Engineer: The starting design is a nanobody against an ERCC4 domain-containing protein from the TACK group.

Target sequence: MEEVVQKIVIDTREPEEIADLLHGAGIGVEKRQLSVGDYVIDSETAVERKTASDFVRSLFDGRLLDQCSRLSSAYPNALLIVEGNFGEEVIWRENPRAFWGALVALYMEKRVIPFFTPSKEQTANLLVVLAKRRWERREVKLQIRQKPRVLSLREKQLYVVQGLPSVGTELAERLLRHFGSVRSVMKASESELMAVDGIGKTKASTISSLLDAPFEGWSSEQKKLLEV

Starting nanobody: QVQLVESGGGLVQAGGSLRLSCVVSGSIPDLYAIGWYRQAPGKQRELVAAIFEDGFTLYVDSVKGRFTISKDNAKKTVYLQMNSLKPEDTADYFCNLMSIGHLSHRVWGQGTQVTVSS

Computed backbone of the complex, before any changes:
Amino acid sequence: MEEVVQKIVIDTREPEEIADLLHGAGIGVEKRQLSVGDYVIDSETAVERKTASDFVRSLFDGRLLDQCSRLSSAYPNALLIVEGNFGEEVIWRENPRAFWGALVALYMEKRVIPFFTPSKEQTANLLVVLAKRRWERREVKLQIRQKPRVLSLREKQLYVVQGLPSVGTELAERLLRHFGSVRSVMKASESELMAVDGIGKTKASTISSLLDAPFEGWSSEQKKLLEV
Amino acid sequence: QVQLVESGGGLVQAGGSLRLSCVVSGSIPDLYAIGWYRQAPGKQRELVAAIFEDGFTLYVDSVKGRFTISKDNAKKTVYLQMNSLKPEDTADYFCNLMSIGHLSHRVWGQGTQVTVSS
């Protein structure tokens, strides 16, 4: 039996200490020479790791922007971990706006999200949490309702009608017997639905609201954020 | 649009001095760093010194104590005073403006040649 082995792919140039910490936390590790990113969680999520001092050097030599640009171009979820004590870097003590300005630019221009860790131990903890969150989501996706494998035509019709709110097996059968087809059930008015035993005003209103509502590309909450 | 124009390069004997100027024109961002970089033949361009909008300066180790970066905000000019020049300082010198809030908005000058003879 083959199982999907979930693992973090680590660039071979990364410290062994982080790989060891991940292994000790029960996380699968594969080392590979990576052209983009230092840690790859899945096809959508990857991480660039920089020490606090290398962040400074890479800012001035242009590597920071280049590496972050490549990361965000390759992965929709692009993260930057800046590891270490920023308070010990003279440039950040003496010019904190340059530090924050660079981070703001990386987010605003490249959609790279910075995280800060004080040590390799905490970098490993962050990677564990990120991987577990991503791997759980990948396993729980796609179907709002399980599709049946093999059904007769009658069973297919009952399955479709059971998708209506508050409509179980018995009520779906009553609806189909009353209206004669799935299409007729879906076209029924609120008052026509109420003629069926087991459907009162509340159920009929709920069914009608579902059937009549336009399908929107934005959620109600998102639309409210766009209103002036 | 920001433009940078370097001047002040030339030929100088070892132990001598030169002052490079970088004149900045156009709309200068509120948060910036202006750096002097150099590129010797066959080598990669490297940072030499930088100055931030608030006057904070930094230098690479090879030039500390010999080079001084400064600015004159009224003239929109950044200077690199180079003293005790060595043959290994021979390079094309470039001025660069980096907008801290917009990192993709880096602007380079055309460069000025410095040759230090022994």

How does it sit?

Analyst: It lies across a mostly helical surface. Numbering each chain sequentially, the binder's Ala33, Leu47, Ala50, Phe52, Leu58 and Met98 surround target Phe60, whose backbone takes hydrogen bonds from binder Tyr37 and Arg106. CDR2 covers target Val90, Ile91, Glu94 and Asn95, while CDR3 follows the target helix from Ala98 to Glu109. All structures are computed, and every effect reflects a prediction model's score for the interface rather than a measurement.

Engineer: What happens when the first trial swaps the binder's leucine 31 to glutamine, in CDR1?

Analyst: Predicted affinity decreases, so the start remains the baseline. Leu31 rests against target Arg97, but the glutamine variant cannot be placed reliably, which leaves no new contacts to explain the loss.

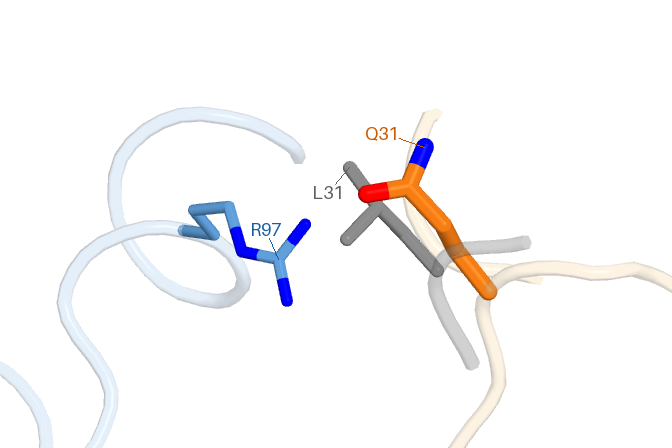
Leucine 31 to glutamine beside target Arg97, with the old side chain gray, the new one orange and the target blue. Dashes in these pictures mark polar contacts in a single prediction; the text follows the consensus of the predictions, so the two can differ.

Engineer: And aspartate 54 to asparagine, in CDR2?

Analyst: The modelled interface improves greatly, and Asn54 joins the baseline. Aspartate only grazes target Glu94 and Asn95. Asparagine hydrogen-bonds to the Glu94 backbone and to Asn95, settling against the latter, and binder Glu53 also gains a bond to Asn95. The likely benefit is that a neutral amide can donate hydrogen bonds while removing a negative charge near the target's glutamate.

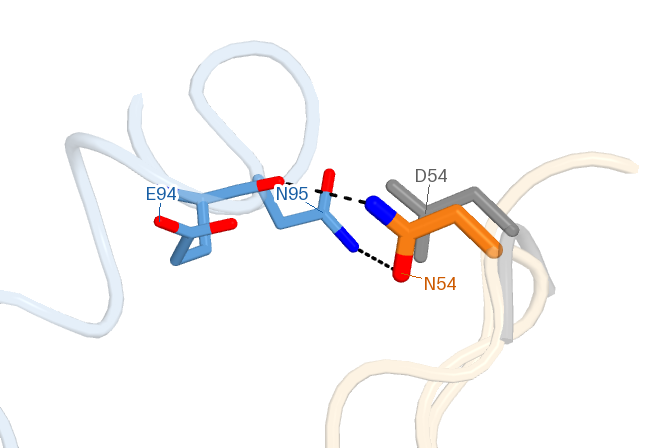
Aspartate 54 to asparagine, with target Glu94 and Asn95.

Engineer: What about isoleucine 100 to phenylalanine, in CDR3?

Analyst: It is superior by the score and is carried forward. Isoleucine contacts target Ala98, Gly101 and Ala102. Phenylalanine keeps Ala98, reaches target Leu59 and makes a hydrogen bond from its backbone to that of Ala102. The larger side chain may fill this space better, although binder Ala33 and Ala50 lose touch with target Phe60, and binder Glu53 loses its new bond.

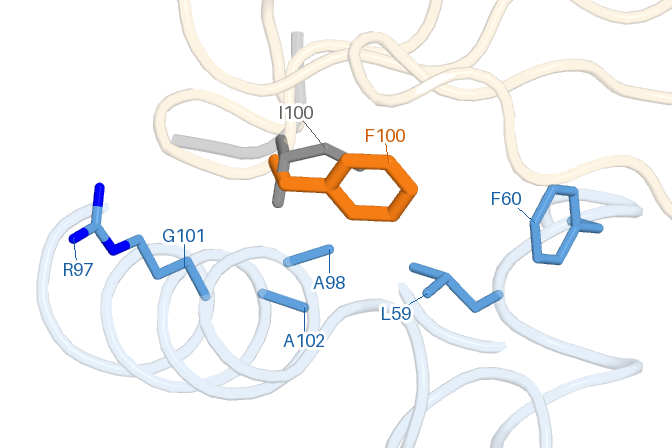
Isoleucine 100 to phenylalanine, with target residues including Leu59, Ala98, Gly101 and Ala102.

Engineer: How does phenylalanine 52 to tryptophan fare, in CDR2?

Analyst: Predicted affinity decreases sharply, so Phe52 stays. Its ring lies among target Phe60, Ile91, Asn95 and Ala98. Tryptophan loses Ala98, and binder Phe56 comes away from Asn95. The Ala33, Ala50 and Glu53 contacts that the binder lost in the previous trial return, but do not compensate. The double ring is probably too bulky to seat the same way.

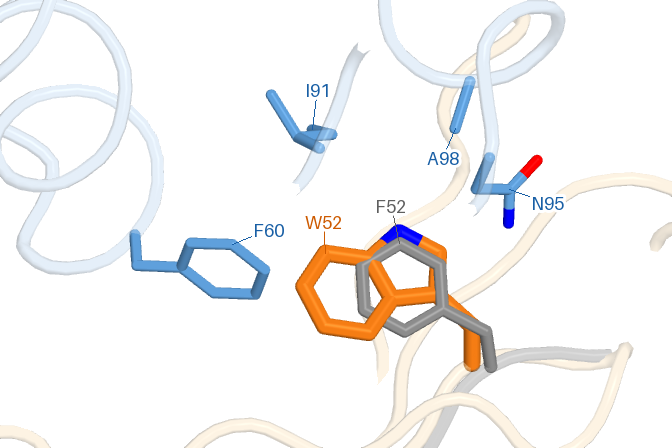
Phenylalanine 52 to tryptophan among target Phe60, Ile91, Asn95 and Ala98.

Engineer: Further along that loop, leucine 58 to isoleucine?

Analyst: The score is essentially level, and the baseline keeps leucine. Leu58 at this stage touches target Ile91, while isoleucine touches both Ile91 and Phe60. Either branched hydrocarbon seems adequate for this nonpolar patch.

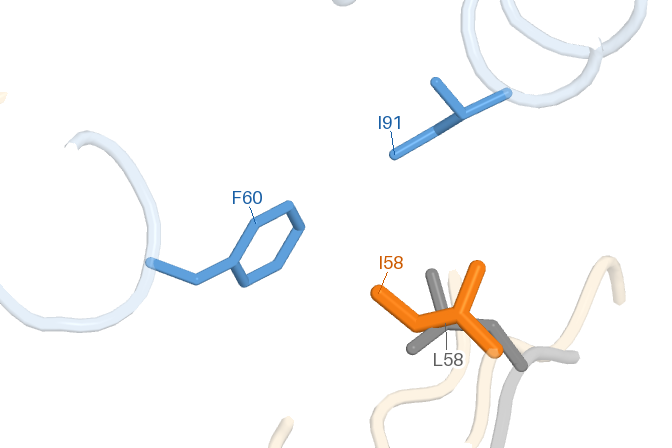
Leucine 58 to isoleucine, with target Phe60 and Ile91.

Engineer: What does serine 104 to tyrosine do in CDR3?

Analyst: The modelled interface deteriorates, and the swap is dropped. Ser104 hydrogen-bonds to target Glu109 through both backbone and side chain. Tyrosine retains only the backbone bond, and binder Leu103 loses its own backbone bond to Glu109. Serine's short reach apparently puts a hydroxyl where the carboxylate can use it, whereas tyrosine carries one too far out.

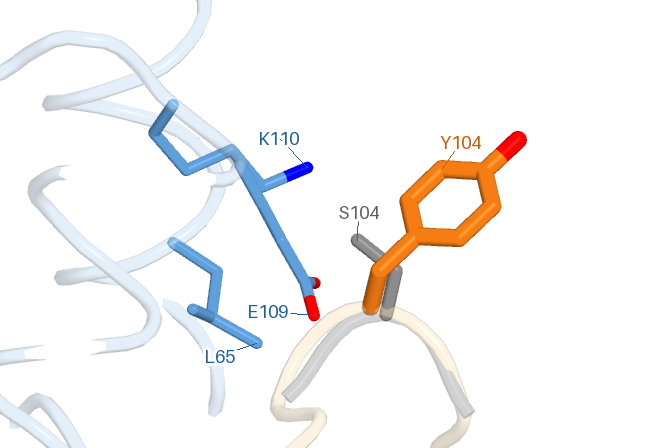
Serine 104 to tyrosine, with target Leu65, Glu109 and Lys110.

Engineer: And the binder's glycine 101 to alanine, also in CDR3?

Analyst: Predicted affinity is about unchanged, so the baseline stands. Both residues merely skim target Gly101, Ala105 and Glu109. Binder Phe100 gains contact with target Phe60 and Trp92, while binder Phe52 loses target Ala98, with no evident net benefit.

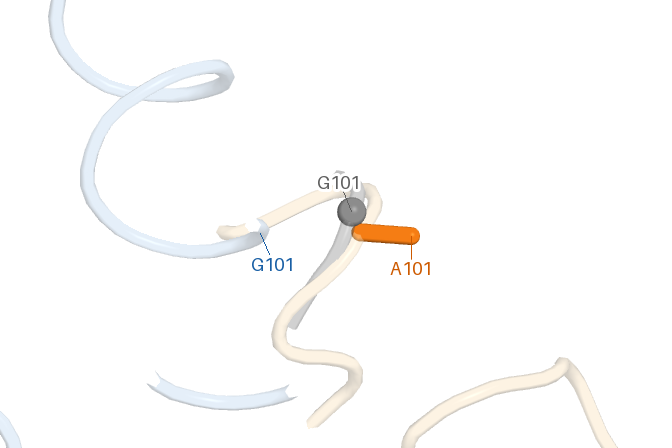
Binder glycine 101 to alanine, with the target's own Gly101.

Engineer: What about leucine 103 to arginine, in the same loop?

Analyst: It is far inferior by the score and is discarded. Leu103 nestles among target Leu59, Leu65, Ala102, Ala105 and Leu106, with its backbone bonded to Glu109. Arginine gives up all of that for a faint contact with Glu109. The binder also shifts: Asn54 loses its hydrogen bonds, Phe52 trades target Asn95 for Pro96, and Ala33 and Ala50 regain target Phe60. This suggests that the hydrophobic pocket rejects a charged group, with consequences as far away as CDR2.

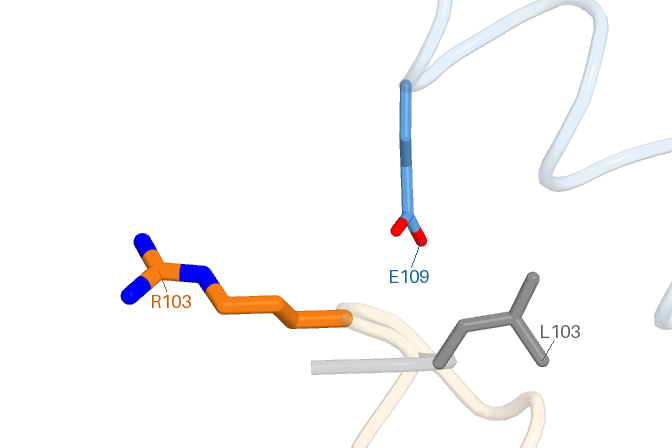
Leucine 103 to arginine near target Glu109, with the old binder overlaid on the new pose.

Engineer: How about methionine 98 to leucine, near the start of CDR3?

Analyst: The modelled interface is no better or worse, and Met98 remains. Both side chains lie against target Leu59 and Phe60, so leucine seems to supply equivalent nonpolar cover. Binder Ala33 recovers its contact with Phe60, to no clear effect.

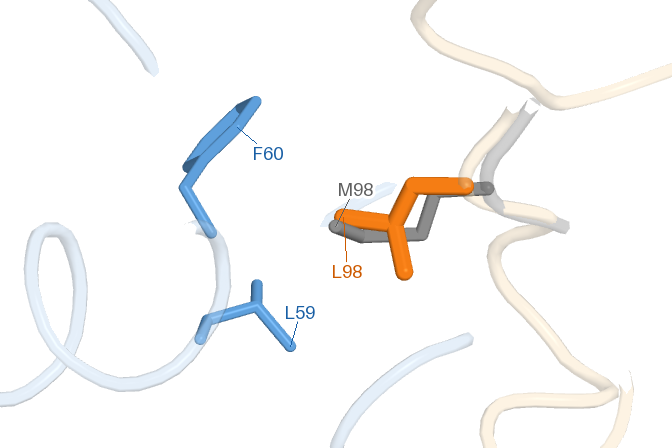
Methionine 98 to leucine, with target Leu59 and Phe60.

Engineer: What comes of the binder's glycine 101 to tyrosine?

Analyst: Predicted affinity increases, and Tyr101 enters the baseline. Its own contacts do not explain this: glycine skims target Gly101, Ala105 and Glu109, and tyrosine only brushes Glu109. Elsewhere, binder Leu31 gains target Ala98 and binder Ala33 regains target Phe60. An indirect effect on how the loops sit is possible, but uncertain.

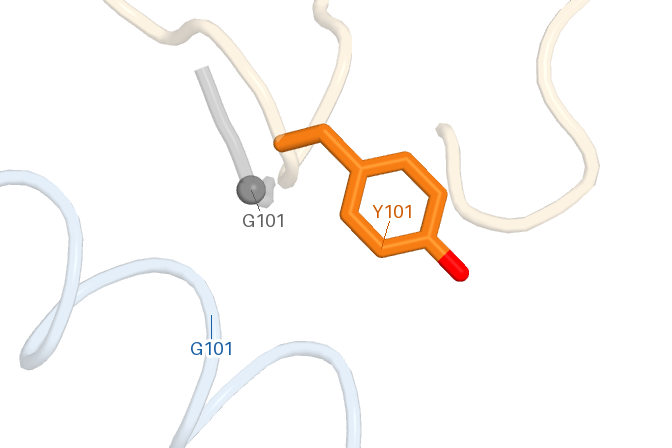
Binder glycine 101 to tyrosine, with target Gly101.

Engineer: Back in CDR1, leucine 31 to phenylalanine?

Analyst: The modelled interface deteriorates badly, so leucine is kept. Both residues contact target Arg97 and Ala98, but with the ring present, binder Ala33 loses target Phe60 and binder Phe52 loses Ala98. The added bulk plausibly keeps its neighbours from seating closely.

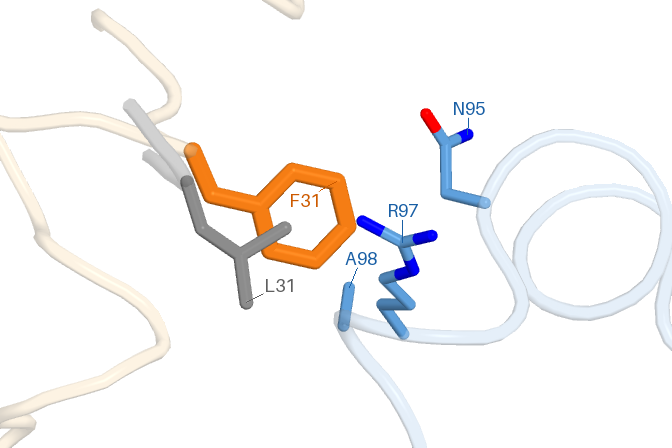
Leucine 31 to phenylalanine, with target Asn95, Arg97 and Ala98.

Engineer: And phenylalanine 52 to tyrosine?

Analyst: That is inferior by the score and is not adopted. Tyrosine preserves the contacts with target Phe60, Ile91, Asn95 and Ala98, but its surroundings change. Binder Asn54 loses its hydrogen bond to Asn95 as binder Glu53 gains one, and binder Phe56 leaves Ile91 and Asn95. Together with the tryptophan trial, this suggests little room for anything beyond a plain phenyl ring.

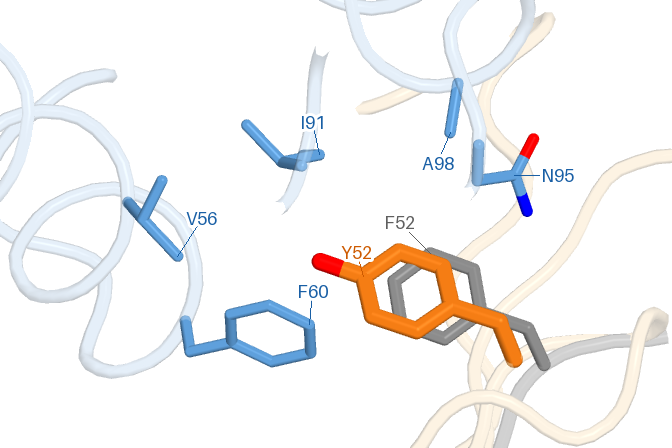
Phenylalanine 52 to tyrosine, with target Val56, Phe60, Ile91, Asn95 and Ala98.

Engineer: What does phenylalanine 100 to valine do?

Analyst: Predicted affinity decreases steeply, and Phe100 stays. In the current baseline its one close contact is target Ala98, which valine also reaches. However, binder Leu31 loses Ala98 and binder Met98 loses target Leu59. Since phenylalanine outscores both isoleucine and valine, a large ring may support the surrounding interface better than a smaller, beta-branched side chain.

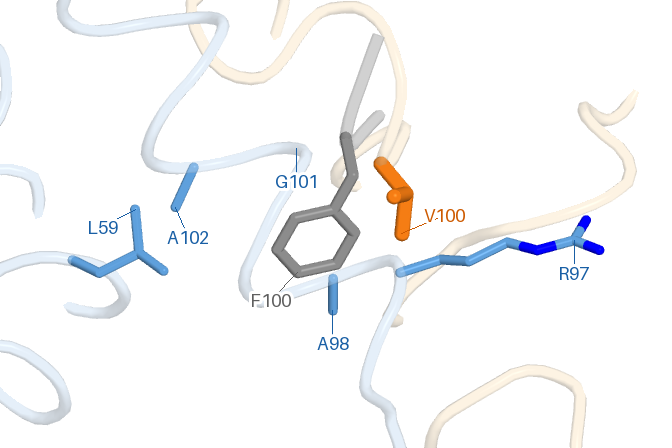
Phenylalanine 100 to valine, with target Leu59, Arg97, Ala98, Gly101 and Ala102.

Engineer: And methionine 98 to isoleucine?

Analyst: It roughly ties by the score, leaving the baseline as it is. Methionine meets target Leu59 and Phe60, and isoleucine only Phe60. Taken with leucine, this implies that several aliphatic shapes can cover Phe60 well enough.

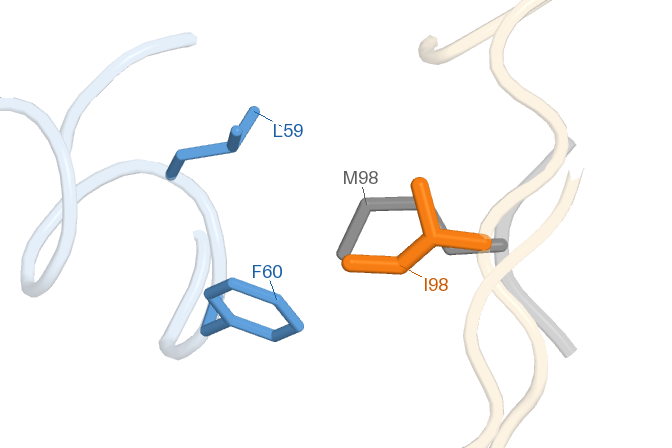
Methionine 98 to isoleucine, with target Leu59 and Phe60.

Engineer: How does leucine 103 to histidine turn out?

Analyst: The modelled interface deteriorates, so Leu103 is retained. Histidine stays in the pocket, keeping target Leu65, Ala102, Ala105 and the backbone bond to Glu109, but exchanges target Leu59 for Leu106. Binder Ser104 also loses its side-chain bond to Glu109. A flat, polar ring seems to suit this greasy site less well than leucine, though it is not excluded as arginine is.

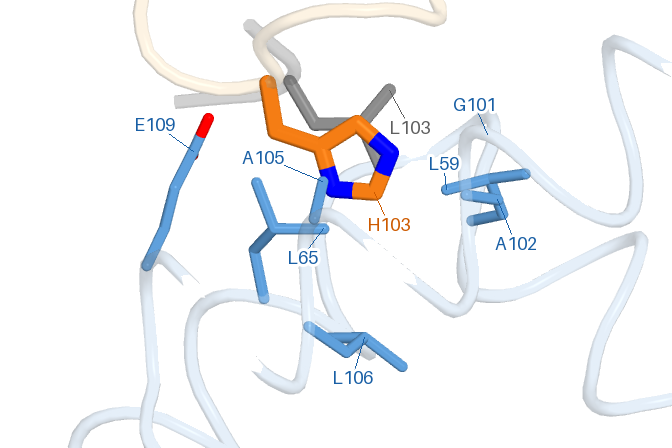
Leucine 103 to histidine, with target residues including Leu59, Leu65, Ala102, Ala105, Leu106 and Glu109.

Engineer: What about leucine 31 to aspartate?

Analyst: It is far inferior by the score and is set aside. Aspartate stays against target Arg97 and forms a salt bridge with it, but gives up target Ala98. The binder's Phe52, Met98 and Leu103 also lose target Ala98, Leu59 and Leu65, respectively. The charge pair apparently cannot repay the lost nonpolar contact. With glutamine and phenylalanine also scoring lower, this position seems to prefer a medium-sized hydrocarbon.

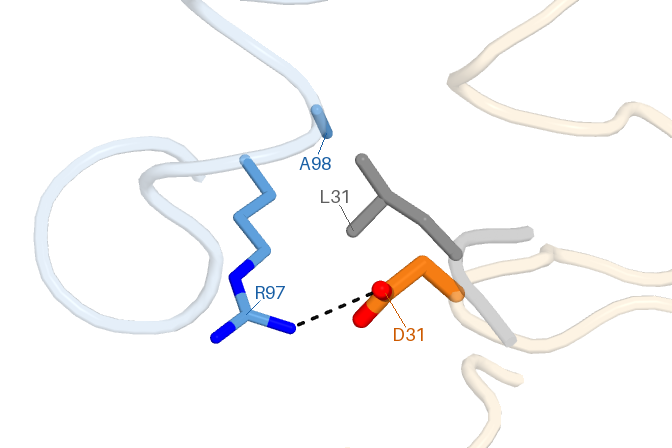
Leucine 31 to aspartate, with target Arg97 and Ala98.

Engineer: And histidine 102 to arginine, in CDR3?

Analyst: Predicted affinity holds about steady, and His102 stays. Either residue has only glancing contact with target Glu109. Arginine forms no salt bridge, so a positive charge that is merely nearby seems to add little.

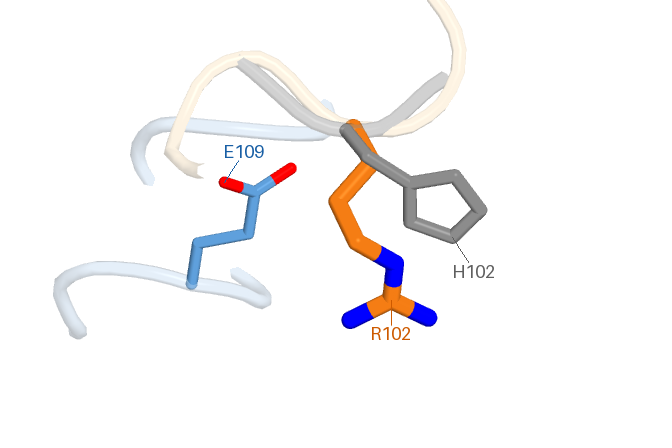
Histidine 102 to arginine, with target Glu109.

Engineer: Which design is best overall?

Analyst: The one combining aspartate 54 to asparagine, isoleucine 100 to phenylalanine and glycine 101 to tyrosine. It is far superior to the start by the score, and its interface is predicted with confidence.

Final sequence: QVQLVESGGGLVQAGGSLRLSCVVSGSIPDLYAIGWYRQAPGKQRELVAAIFENGFTLYVDSVKGRFTISKDNAKKTVYLQMNSLKPEDTADYFCNLMSFYHLSHRVWGQGTQVTVSS

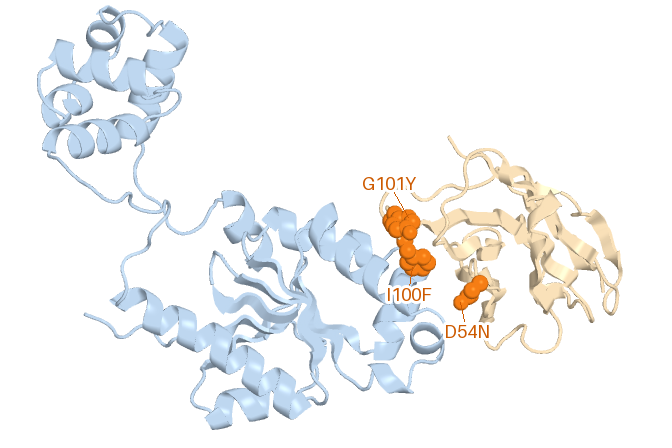
The whole final complex, with the target pale blue, the binder pale orange and the side chains that differ from the start as orange spheres.

Engineer: So what does this target want from a binder?

Analyst: The predictions favor closely fitted nonpolar side chains around target Phe60 and the nearby helices. On the binder, that means Phe52 between target Phe60 and Ile91, Leu31 and the larger Phe100 against target Ala98, and Leu103 in the pocket lined by target Leu59 and Leu65. They also favor small, neutral hydrogen-bond donors: binder Asn54 for target Glu94 and Asn95, and binder Ser104 for target Glu109. Tyrosine helps at binder position 101 for unclear reasons, while positions 58, 98 and 102 tolerate the swaps tried.

On the binder, the predictions argue against enlarging Phe52, shrinking Phe100, putting tyrosine at 104 or leaving an acid at 54. They also disfavor a bulky ring at 31, and polar or charged replacements for Leu31 or Leu103, even when a salt bridge forms.